# Shaping a minibinder against a bacterial YbjN domain-containing protein

The surface this binder covers on its target, a bacterial YbjN domain-containing protein, is a hydrophobic patch of strand and helix bordered by acidic residues. The binder was a 93-residue miniprotein. All structures and binding effects described here were computed, not measured.

Target sequence: MITDFLHKCGDTDKEFVSENEWWVVSGSVKVQIFLTNMEENAELVVAANLFPYPEQNAEVNAYVLKLNGTLKLKGVSFGIRNQHLILSYIRPVQGLDPGELEWIIASIAVIADEYDDFLIEKFKL

Starting binder: NRAEERRLALILLIMRLLLEIANRHAREHGDPDATVDVYLRPRDDPDAPWERRSFRAVDENLIEEAEAFVRDYAARHSGADAMSYPLRLPRRQ

Structure prediction before any mutation:
């Protein structure tokens, strides 16, 4: 089990100010978990920042859009959020079990690890 | 308060799922001395100090004890904010 913990204060990231936010470290990847609302129809969001992306790059955008369409990302999608290129997965909270949650976290961590340095190097980011 | 009860139930559900993952990993493959920390703060007092409690990840009663901590805190403080948990899945994979 982890001996360090995710920072809970002092971070200016907007996700940190959400009152229903969890952080998990999987390998070298920091994974955020949060809910879209606090109602019965809540959806779980599992996300990881890949790298800062303050200025959009058309070549990168086109490349990751193609990756999203390949059906090889196990339901995980590339996106842009809070000036970062991210990976995310969203599903209803209803019926979620621990094995499924672990699989989602691992999938994001594996894909993030696979593409982080690759995209930076390929596109000189 | 029904809205408060719903909020607490969702917080406990997600916490339970994460703790079940951590407990299974620790019992099967992890460090027997690994810990999981739970941090709580009253929702209506953002300047309140965080109350922290550590649990052994391998403890067979981990989830029951952590849930009891959260429920007791909520009863004392009329609702608790959701926390960041220091949780790391084993890297052996």
């Amino acid at each position: 089990m982890i001996t360090d913990f995710l920072h809970k204060c002092g971070d200016t990231d907007k996700e940190f100010v959400s009152e229903n936010e969890w952080w998990v470290v999987s390998g070298s990847v920091k994974v955020q978990i949060f809910l879209t609302n606090m109602e019965e129809n809540a959806e779980l969001v599992v996300a990881a920042n890949l790298f800062p992306y303050p200025e959009q790059n058309a070549e990168v955008n086109a490349y990751v859009l193609k990756l999203n369409g390949t059906l090889k990302l196990k339901g995980v999608s590339f996106g842009i959020r809070n000036q970062h290129l991210i990976l995310s997965y969203i599903r209803p909270v209803q019926g979620l079990d621990p094995g499924e949650l672990e699989w989602i976290i691992a999938s994001i961590a594996v894909i993030a690890d696979e593409y982080d340095d690759f995209l930076i190097e390929k596109f000189k980011l | 308060n029904r809205a408060e009860e719903r909020r607490l139930a969702l917080i406990l559900l997600i916490m339970r799922l994460l703790l079940e993952i951590a407990n299974r990993h620790a019992r099967e493959h992890g460090d027997p001395d690994a810990t999981v920390d739970v941090y709580l703060r009253p929702r209506d007092d953002p300047d309140a100090p965080w109350e922290r409690r550590s649990f052994r990840a391998v403890d067979e009663n981990l989830i029951e004890e952590a849930e009891a901590f959260v429920r007791d805190y909520a009863a004392r403080h009329s609702g608790a904010d959701a926390m960041s948990y220091p949780l790391r899945l084993p890297r052996r994979q």

At the start, the binder's first helix lay across target Trp22, Leu35, Met38, Pro98 and Leu101, with salt bridges to target Glu39 and Glu102. Binder Leu87 and Leu89 rested on target Val24 and formed backbone hydrogen bonds with target Val25. Each candidate was made from the working design, the best so far, and compared with it. Mutations always refer to the binder.

## 1. Ile14His + Leu87Phe

Ile14His + Leu87Phe gave a large loss of predicted affinity. Ile14, in the first helix, had rested against target Trp22 and Leu35, and Leu87, in the fourth strand, against target Val24. The candidate could not be placed reliably on the target, so its contacts were unknown. A polar ring in a greasy site or extra bulk at the strand pairing could each have been responsible. The starting binder remained the working design.

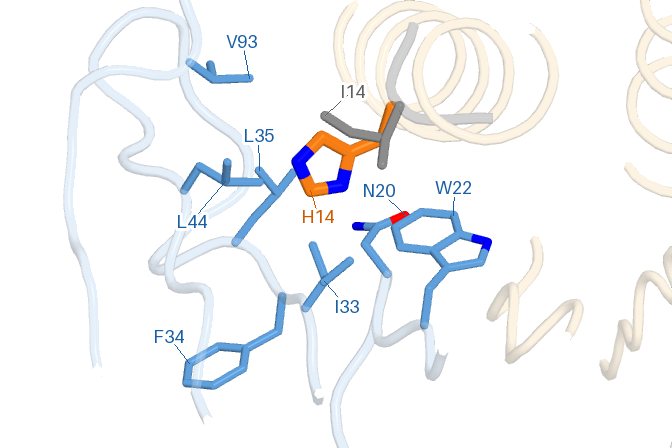
Ile14His near target Trp22, Ile33 and Leu35, with the old side chain gray, the new one orange and target residues blue. Throughout, dashed lines are the polar contacts of just the one model drawn; the discussion ignores those that don't recur across predictions.

## 2. Met83Arg

Under Met83Arg, interaction with the target was predicted to be favoured. Met83, in the third strand, had only grazed target Glu21 and Trp22, whereas arginine lay against Glu21 and formed a salt bridge with it. The binder also shifted, bringing its Tyr39 against target Ile2 and its Arg91 into a salt bridge with target Asp113. A positive charge probably suited this acidic loop. The candidate became the working design.

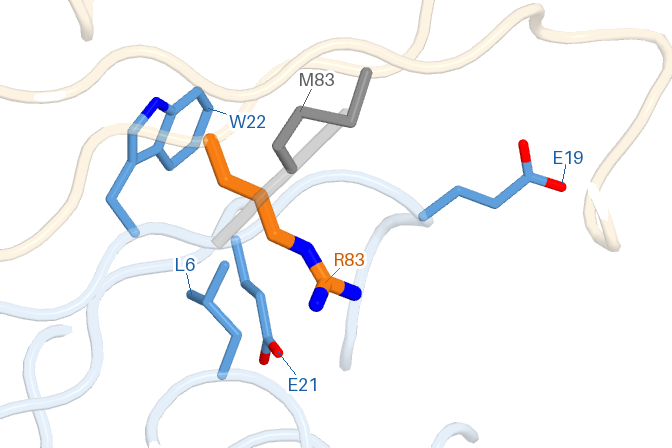
Met83Arg with target Glu19, Glu21 and Trp22.

## 3. Leu10Gln + Ile14Leu

Swapping in Leu10Gln + Ile14Leu left predicted binding about as strong as before. In the first helix, Gln10 kept leucine's contact with target Met38, reached Leu35 and made hydrogen bonds involving Asn20 and Glu39. Leu14 kept target Trp22 and Leu35 and added Asn20 and Ile33. However, binder Leu17 and Leu18 lost contact with target Leu101 and Ile33, respectively, so gains and losses may have cancelled. Neither mutation was kept.

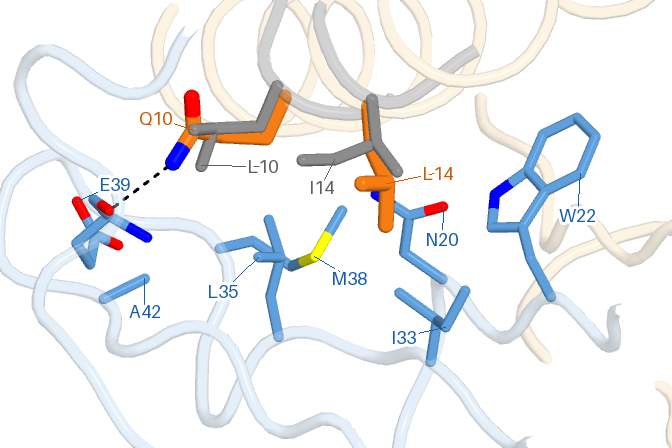
Leu10Gln + Ile14Leu among target Asn20, Trp22, Ile33, Leu35, Met38 and Glu39.

## 4. Arg24Gln + Arg43Lys

Arg24Gln + Arg43Lys was roughly affinity-neutral in the model. Gln24, in the first helix, gave up arginine's salt bridge with target Glu102, while loop position 43 had no lasting target contact with either side chain. The salt bridge appeared dispensable, perhaps because water competes well for charges at an interface's rim. The working design was unchanged.

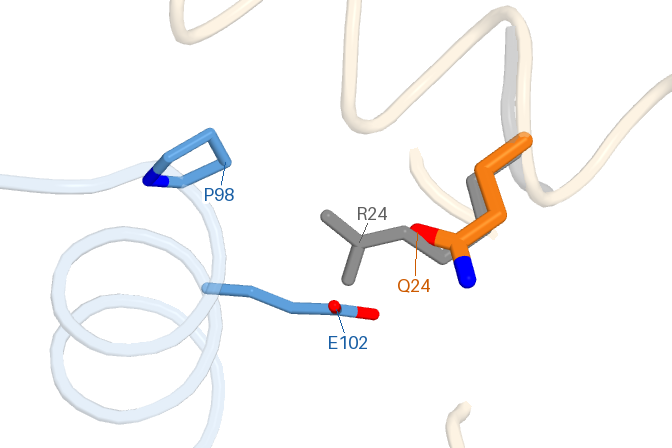
Arg24Gln beside target Pro98 and Glu102.

## 5. Leu17Phe

For Leu17Phe, computed binding was essentially unaltered. The ring met the same target residues as leucine: Leu96, Asp97, Pro98 and Leu101. Further along the helix, binder Glu20 and Ile21 lost contact with target Pro98. The site seemed to accept a larger hydrophobic group without rewarding it, and Leu17 stayed.

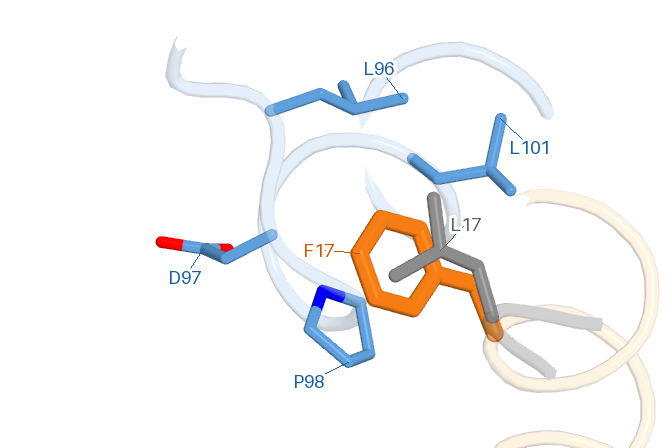
Leu17Phe against target Leu96, Asp97, Pro98 and Leu101.

## 6. Phe69Trp + Ser84Met

Phe69Trp + Ser84Met brought a gain in predicted affinity. Position 69, in the second helix, made no persistent target contact before or after. In the third strand, Ser84 had brushed target Trp22 and Trp23, and Met84 brushed only Trp22. Elsewhere, binder Leu10 reached target Leu35, and binder Arg83 traded its salt bridge with target Glu21 for a hydrogen bond to that residue's backbone. The mutated residues' own contacts did not explain the gain, and neither could be credited alone. Both entered the working design.

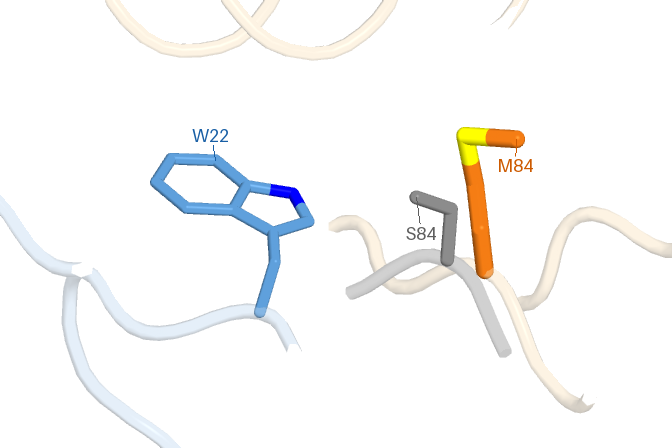
Ser84Met next to target Trp22.

## 7. Leu18Thr + Tyr85Thr

With Leu18Thr + Tyr85Thr, the interaction was predicted to be disfavoured. Leu18, in the first helix, had covered target Trp22 and Leu101, but threonine only skimmed Leu101. Loop residue Tyr85 had leaned on target Phe5, a contact threonine did not maintain. Both mutations put a short, polar side chain where a larger one had covered hydrophobic surface, so either could have caused the loss. Both were dropped.

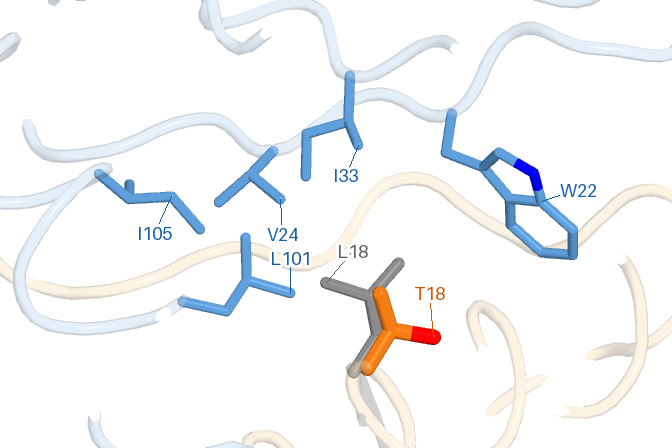
Leu18Thr with target Trp22, Val24, Ile33, Leu101 and Ile105.

## 8. Leu17Val

Leu17Val made the design a weaker predicted binder. Valine still touched target Leu96, Pro98 and Leu101 but no longer Asp97. Since phenylalanine had been tolerated, this position probably needed at least leucine's reach. Valine's branching close to the backbone also suits a helix less well. Leu17 was retained.

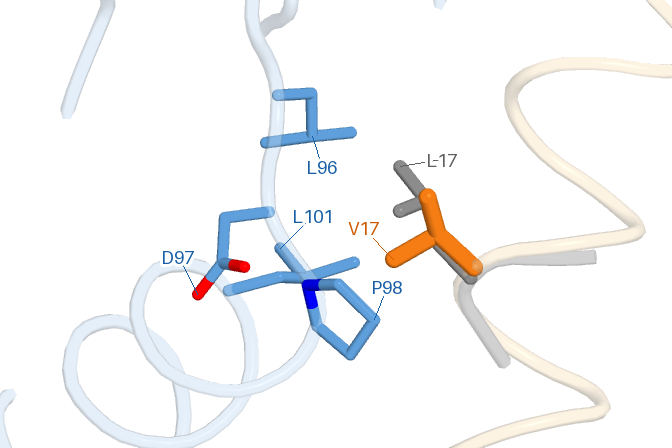
Leu17Val facing target Leu96, Asp97, Pro98 and Leu101.

## 9. Arg83Lys

Arg83Lys was a nearly neutral change for modelled affinity. Arg83 had been hydrogen-bonding to the backbone of target Ser18, Glu19 and Glu21, while lysine only lightly touched Glu21 and Trp22. Positive charge near the acidic loop may therefore have mattered more than those particular bonds. New hydrogen bonds, from binder His25 to target Glu102 and binder Leu87 to target Trp23, may also have compensated. Arg83 stayed.

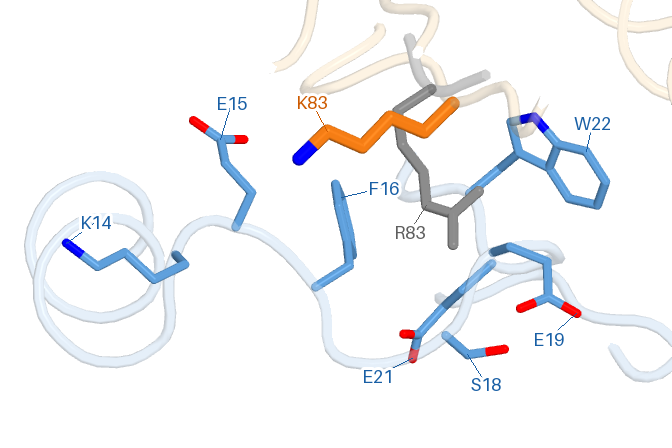
Arg83Lys near target Ser18, Glu19, Glu21 and Trp22.

## 10. Ile14Phe

For Ile14Phe, computed binding was much weaker. Phenylalanine kept isoleucine's contacts with target Trp22 and Leu35 and added Leu44, but binder Arg83 lost its hold on target Glu19 and Glu21. The ring may have been too bulky, disturbing the fit beyond its own site. That would agree with the tolerance of leucine here in candidate 3. Ile14 was retained.

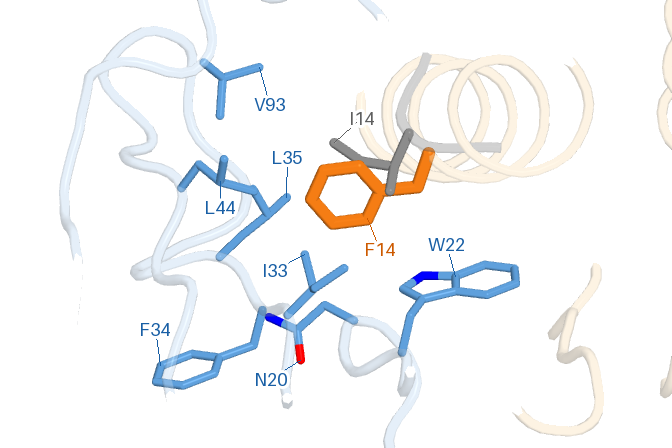
Ile14Phe among target Trp22, Ile33, Leu35 and Leu44.

## 11. Trp50Tyr

Trp50Tyr led to a loss of predicted affinity. Trp50, in a binder loop, had no stable target contact, whereas tyrosine settled against target Phe16. Binder Arg83 meanwhile lost its hydrogen bond to the backbone of target Glu19. These contacts offered no clear explanation, though tryptophan may have supported the binder's own fold. The mutation was discarded.

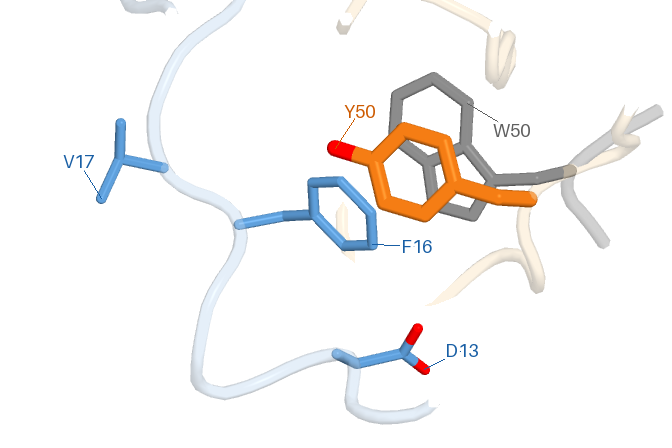
Trp50Tyr with target Asp13, Phe16 and Val17.

## 12. Arg91Asn

Under Arg91Asn, the predicted interaction was largely unaffected. Loop residue Arg91 had formed a salt bridge with target Asp113, while the shorter, neutral asparagine made only glancing contacts there and with nearby residues such as Ser26 and Val110. Binder Leu10 and Leu18 gained contacts with target Ala42 and Ile33, respectively. As at position 24, a peripheral salt bridge seemed optional. The working design kept Arg91.

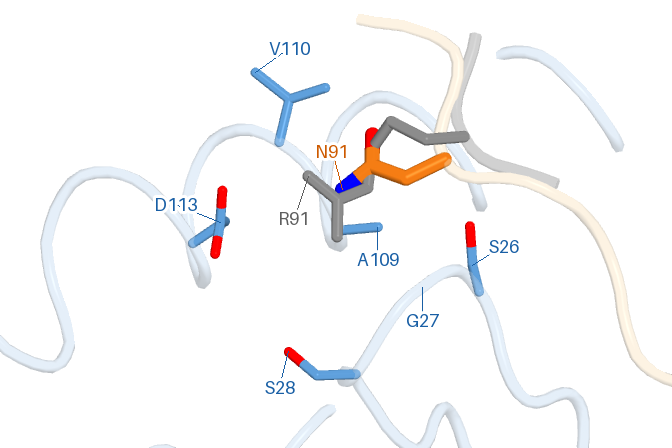
Arg91Asn near target Ser26, Gly27, Ala109, Val110 and Asp113.

## 13. His29Asn + Tyr85Arg

Swapping in His29Asn + Tyr85Arg produced a stronger predicted binder. Position 29, in the first helix, had no sustained target contact in either form. Arg85 lay against target Phe5 as tyrosine had, and hydrogen bonds appeared from binder Leu87 to the backbone of target Trp23 and from binder His25 to target Glu102. Arginine can cover an aromatic ring while adding charge that may suit an acidic target, but the two mutations were not tested separately. The candidate became the working design.

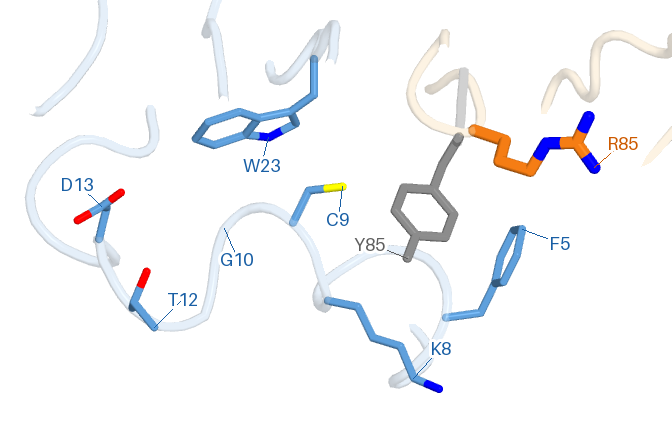
Tyr85Arg with target Phe5, Lys8, Cys9, Asp13 and Trp23.

## 14. Asp81Val + Ala82Ser

Asp81Val + Ala82Ser reduced modelled affinity. In the third strand, Asp81 had made no regular target contact and Ala82 had just grazed target Trp22. Val81 now met target Glu19 and Asn20, and Ser82 hydrogen-bonded with Asn20 and Trp22. However, binder Ile11 lost target Trp22, and binder Arg88 lost target Val25. The new contacts may have come at the expense of better hydrophobic ones. Neither mutation was kept.

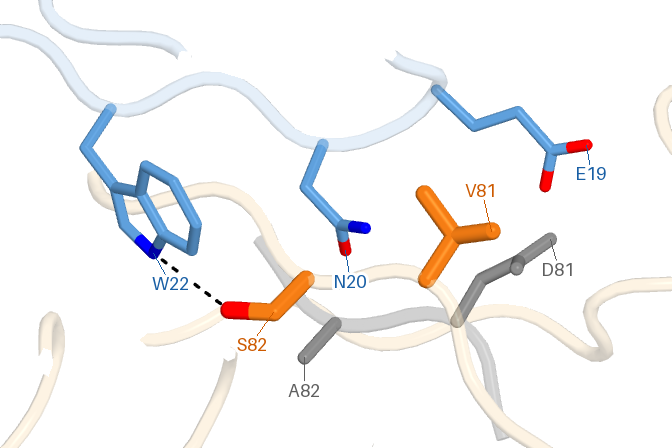
Asp81Val + Ala82Ser beside target Glu19, Asn20 and Trp22.

## 15. Met84Phe

For Met84Phe, computed binding was far weaker. Met84 by now sat firmly against target Trp22, and phenylalanine did too, but binder Ile11 and Arg88 again lost target Trp22 and Val25, respectively. A rigid ring may have fitted poorly where flexible methionine could adapt, although the contacts alone did not account for so large a drop. Met84 stayed.

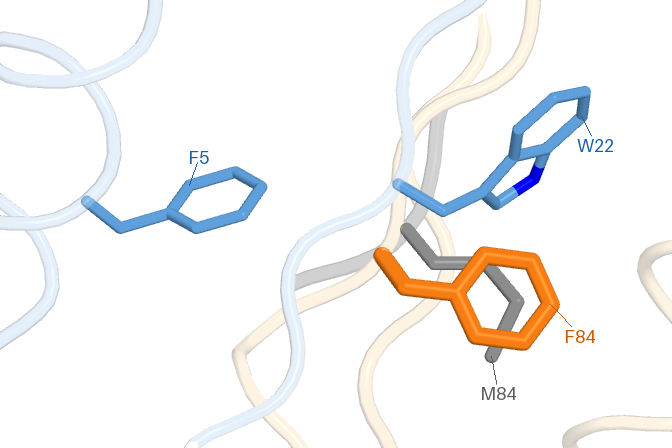
Met84Phe with target Phe5 and Trp22.

## 16. Leu13Lys + Pro86Arg

Leu13Lys + Pro86Arg caused a large fall in predicted affinity. In the first helix, Lys13 made fuller contact with target Val93 than leucine had, putting a charged residue beside a hydrophobic one. Loop residue Pro86 had nestled against target Cys9 and Trp23, whereas arginine scarcely reached Trp23. Losing proline may also have loosened the backbone just before the paired strand. Either mutation could have contributed, and both were dropped.

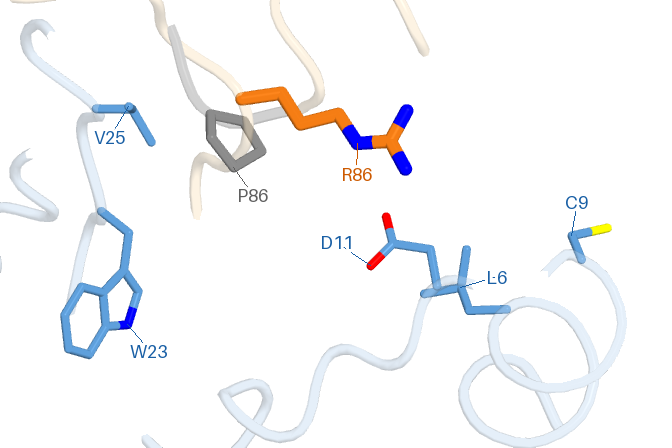
Pro86Arg near target Leu6, Cys9, Trp23 and Val25.

## 17. Ala82Ser + Pro86Arg

With Ala82Ser + Pro86Arg, the interaction was predicted to be disfavoured. Ser82 replaced alanine's light touch on target Trp22 with hydrogen bonds involving Asn20, Glu21 and Trp22. Arg86 held none of proline's contacts, and binder Leu87 lost its backbone hydrogen bond with target Trp23. The extra polar bonds apparently could not offset this disruption. Each mutation had now appeared in two candidates with weaker predicted binding, though never alone. The working design was unchanged.

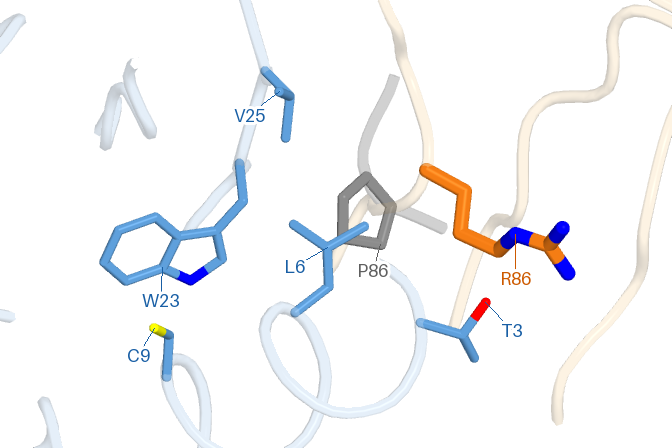
Pro86Arg with target Thr3, Leu6, Cys9, Trp23 and Val25.

## What the target wants from a binder

The best design was candidate 13, carrying His29Asn + Phe69Trp + Met83Arg + Ser84Met + Tyr85Arg. Its complex was modelled with confidence, and its predicted binding was far stronger than that of the starting binder.

Final binder: NRAEERRLALILLIMRLLLEIANRHARENGDPDATVDVYLRPRDDPDAPWERRSFRAVDENLIEEAEAWVRDYAARHSGADARMRPLRLPRRQ

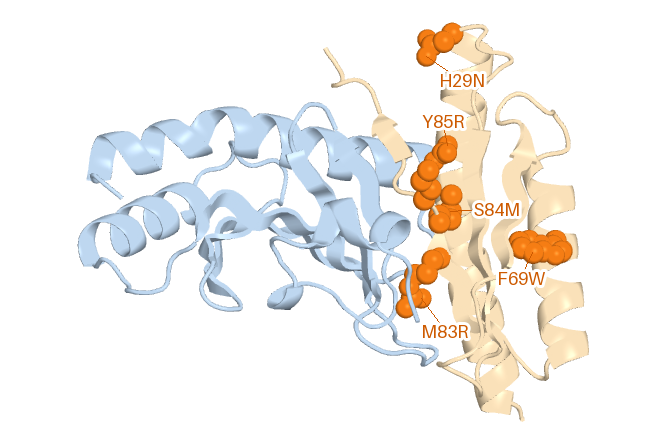
The final complex, with the target pale blue, the binder pale orange and the side chains that differ from the start shown as orange spheres.

The predictions favoured a hydrophobic helix face matched in size to the target. Binder Ile11, Ile14 and Leu18 gathered around target Trp22, with a medium aliphatic side chain preferred at position 14. Binder Leu17 and Ile21 covered target Pro98 and Leu101, and position 17 accepted leucine or phenylalanine.

In the binder's strand segment, they favoured a positive charge at 83 near the target's acidic loop, methionine at 84 against target Trp22, and a long side chain at 85 over target Phe5. The better models also kept Pro86 against target Cys9 and Trp23, and the backbone of Leu87 and Leu89 paired with the target strand from Trp23 to Val25. The salt bridges from binder positions 24 and 91 appeared optional.

The single mutations to avoid, by these predictions, were phenylalanine at 14 or 84, valine at 17 and tyrosine at 50. Histidine at 14, threonine at 18 or 85, lysine at 13, serine at 82 and arginine at 86 were suspect, but only on evidence from pairs. Added contacts were a poor guide on their own, and the predictions generally favoured keeping the packing around target Trp22 and the strand pairing intact.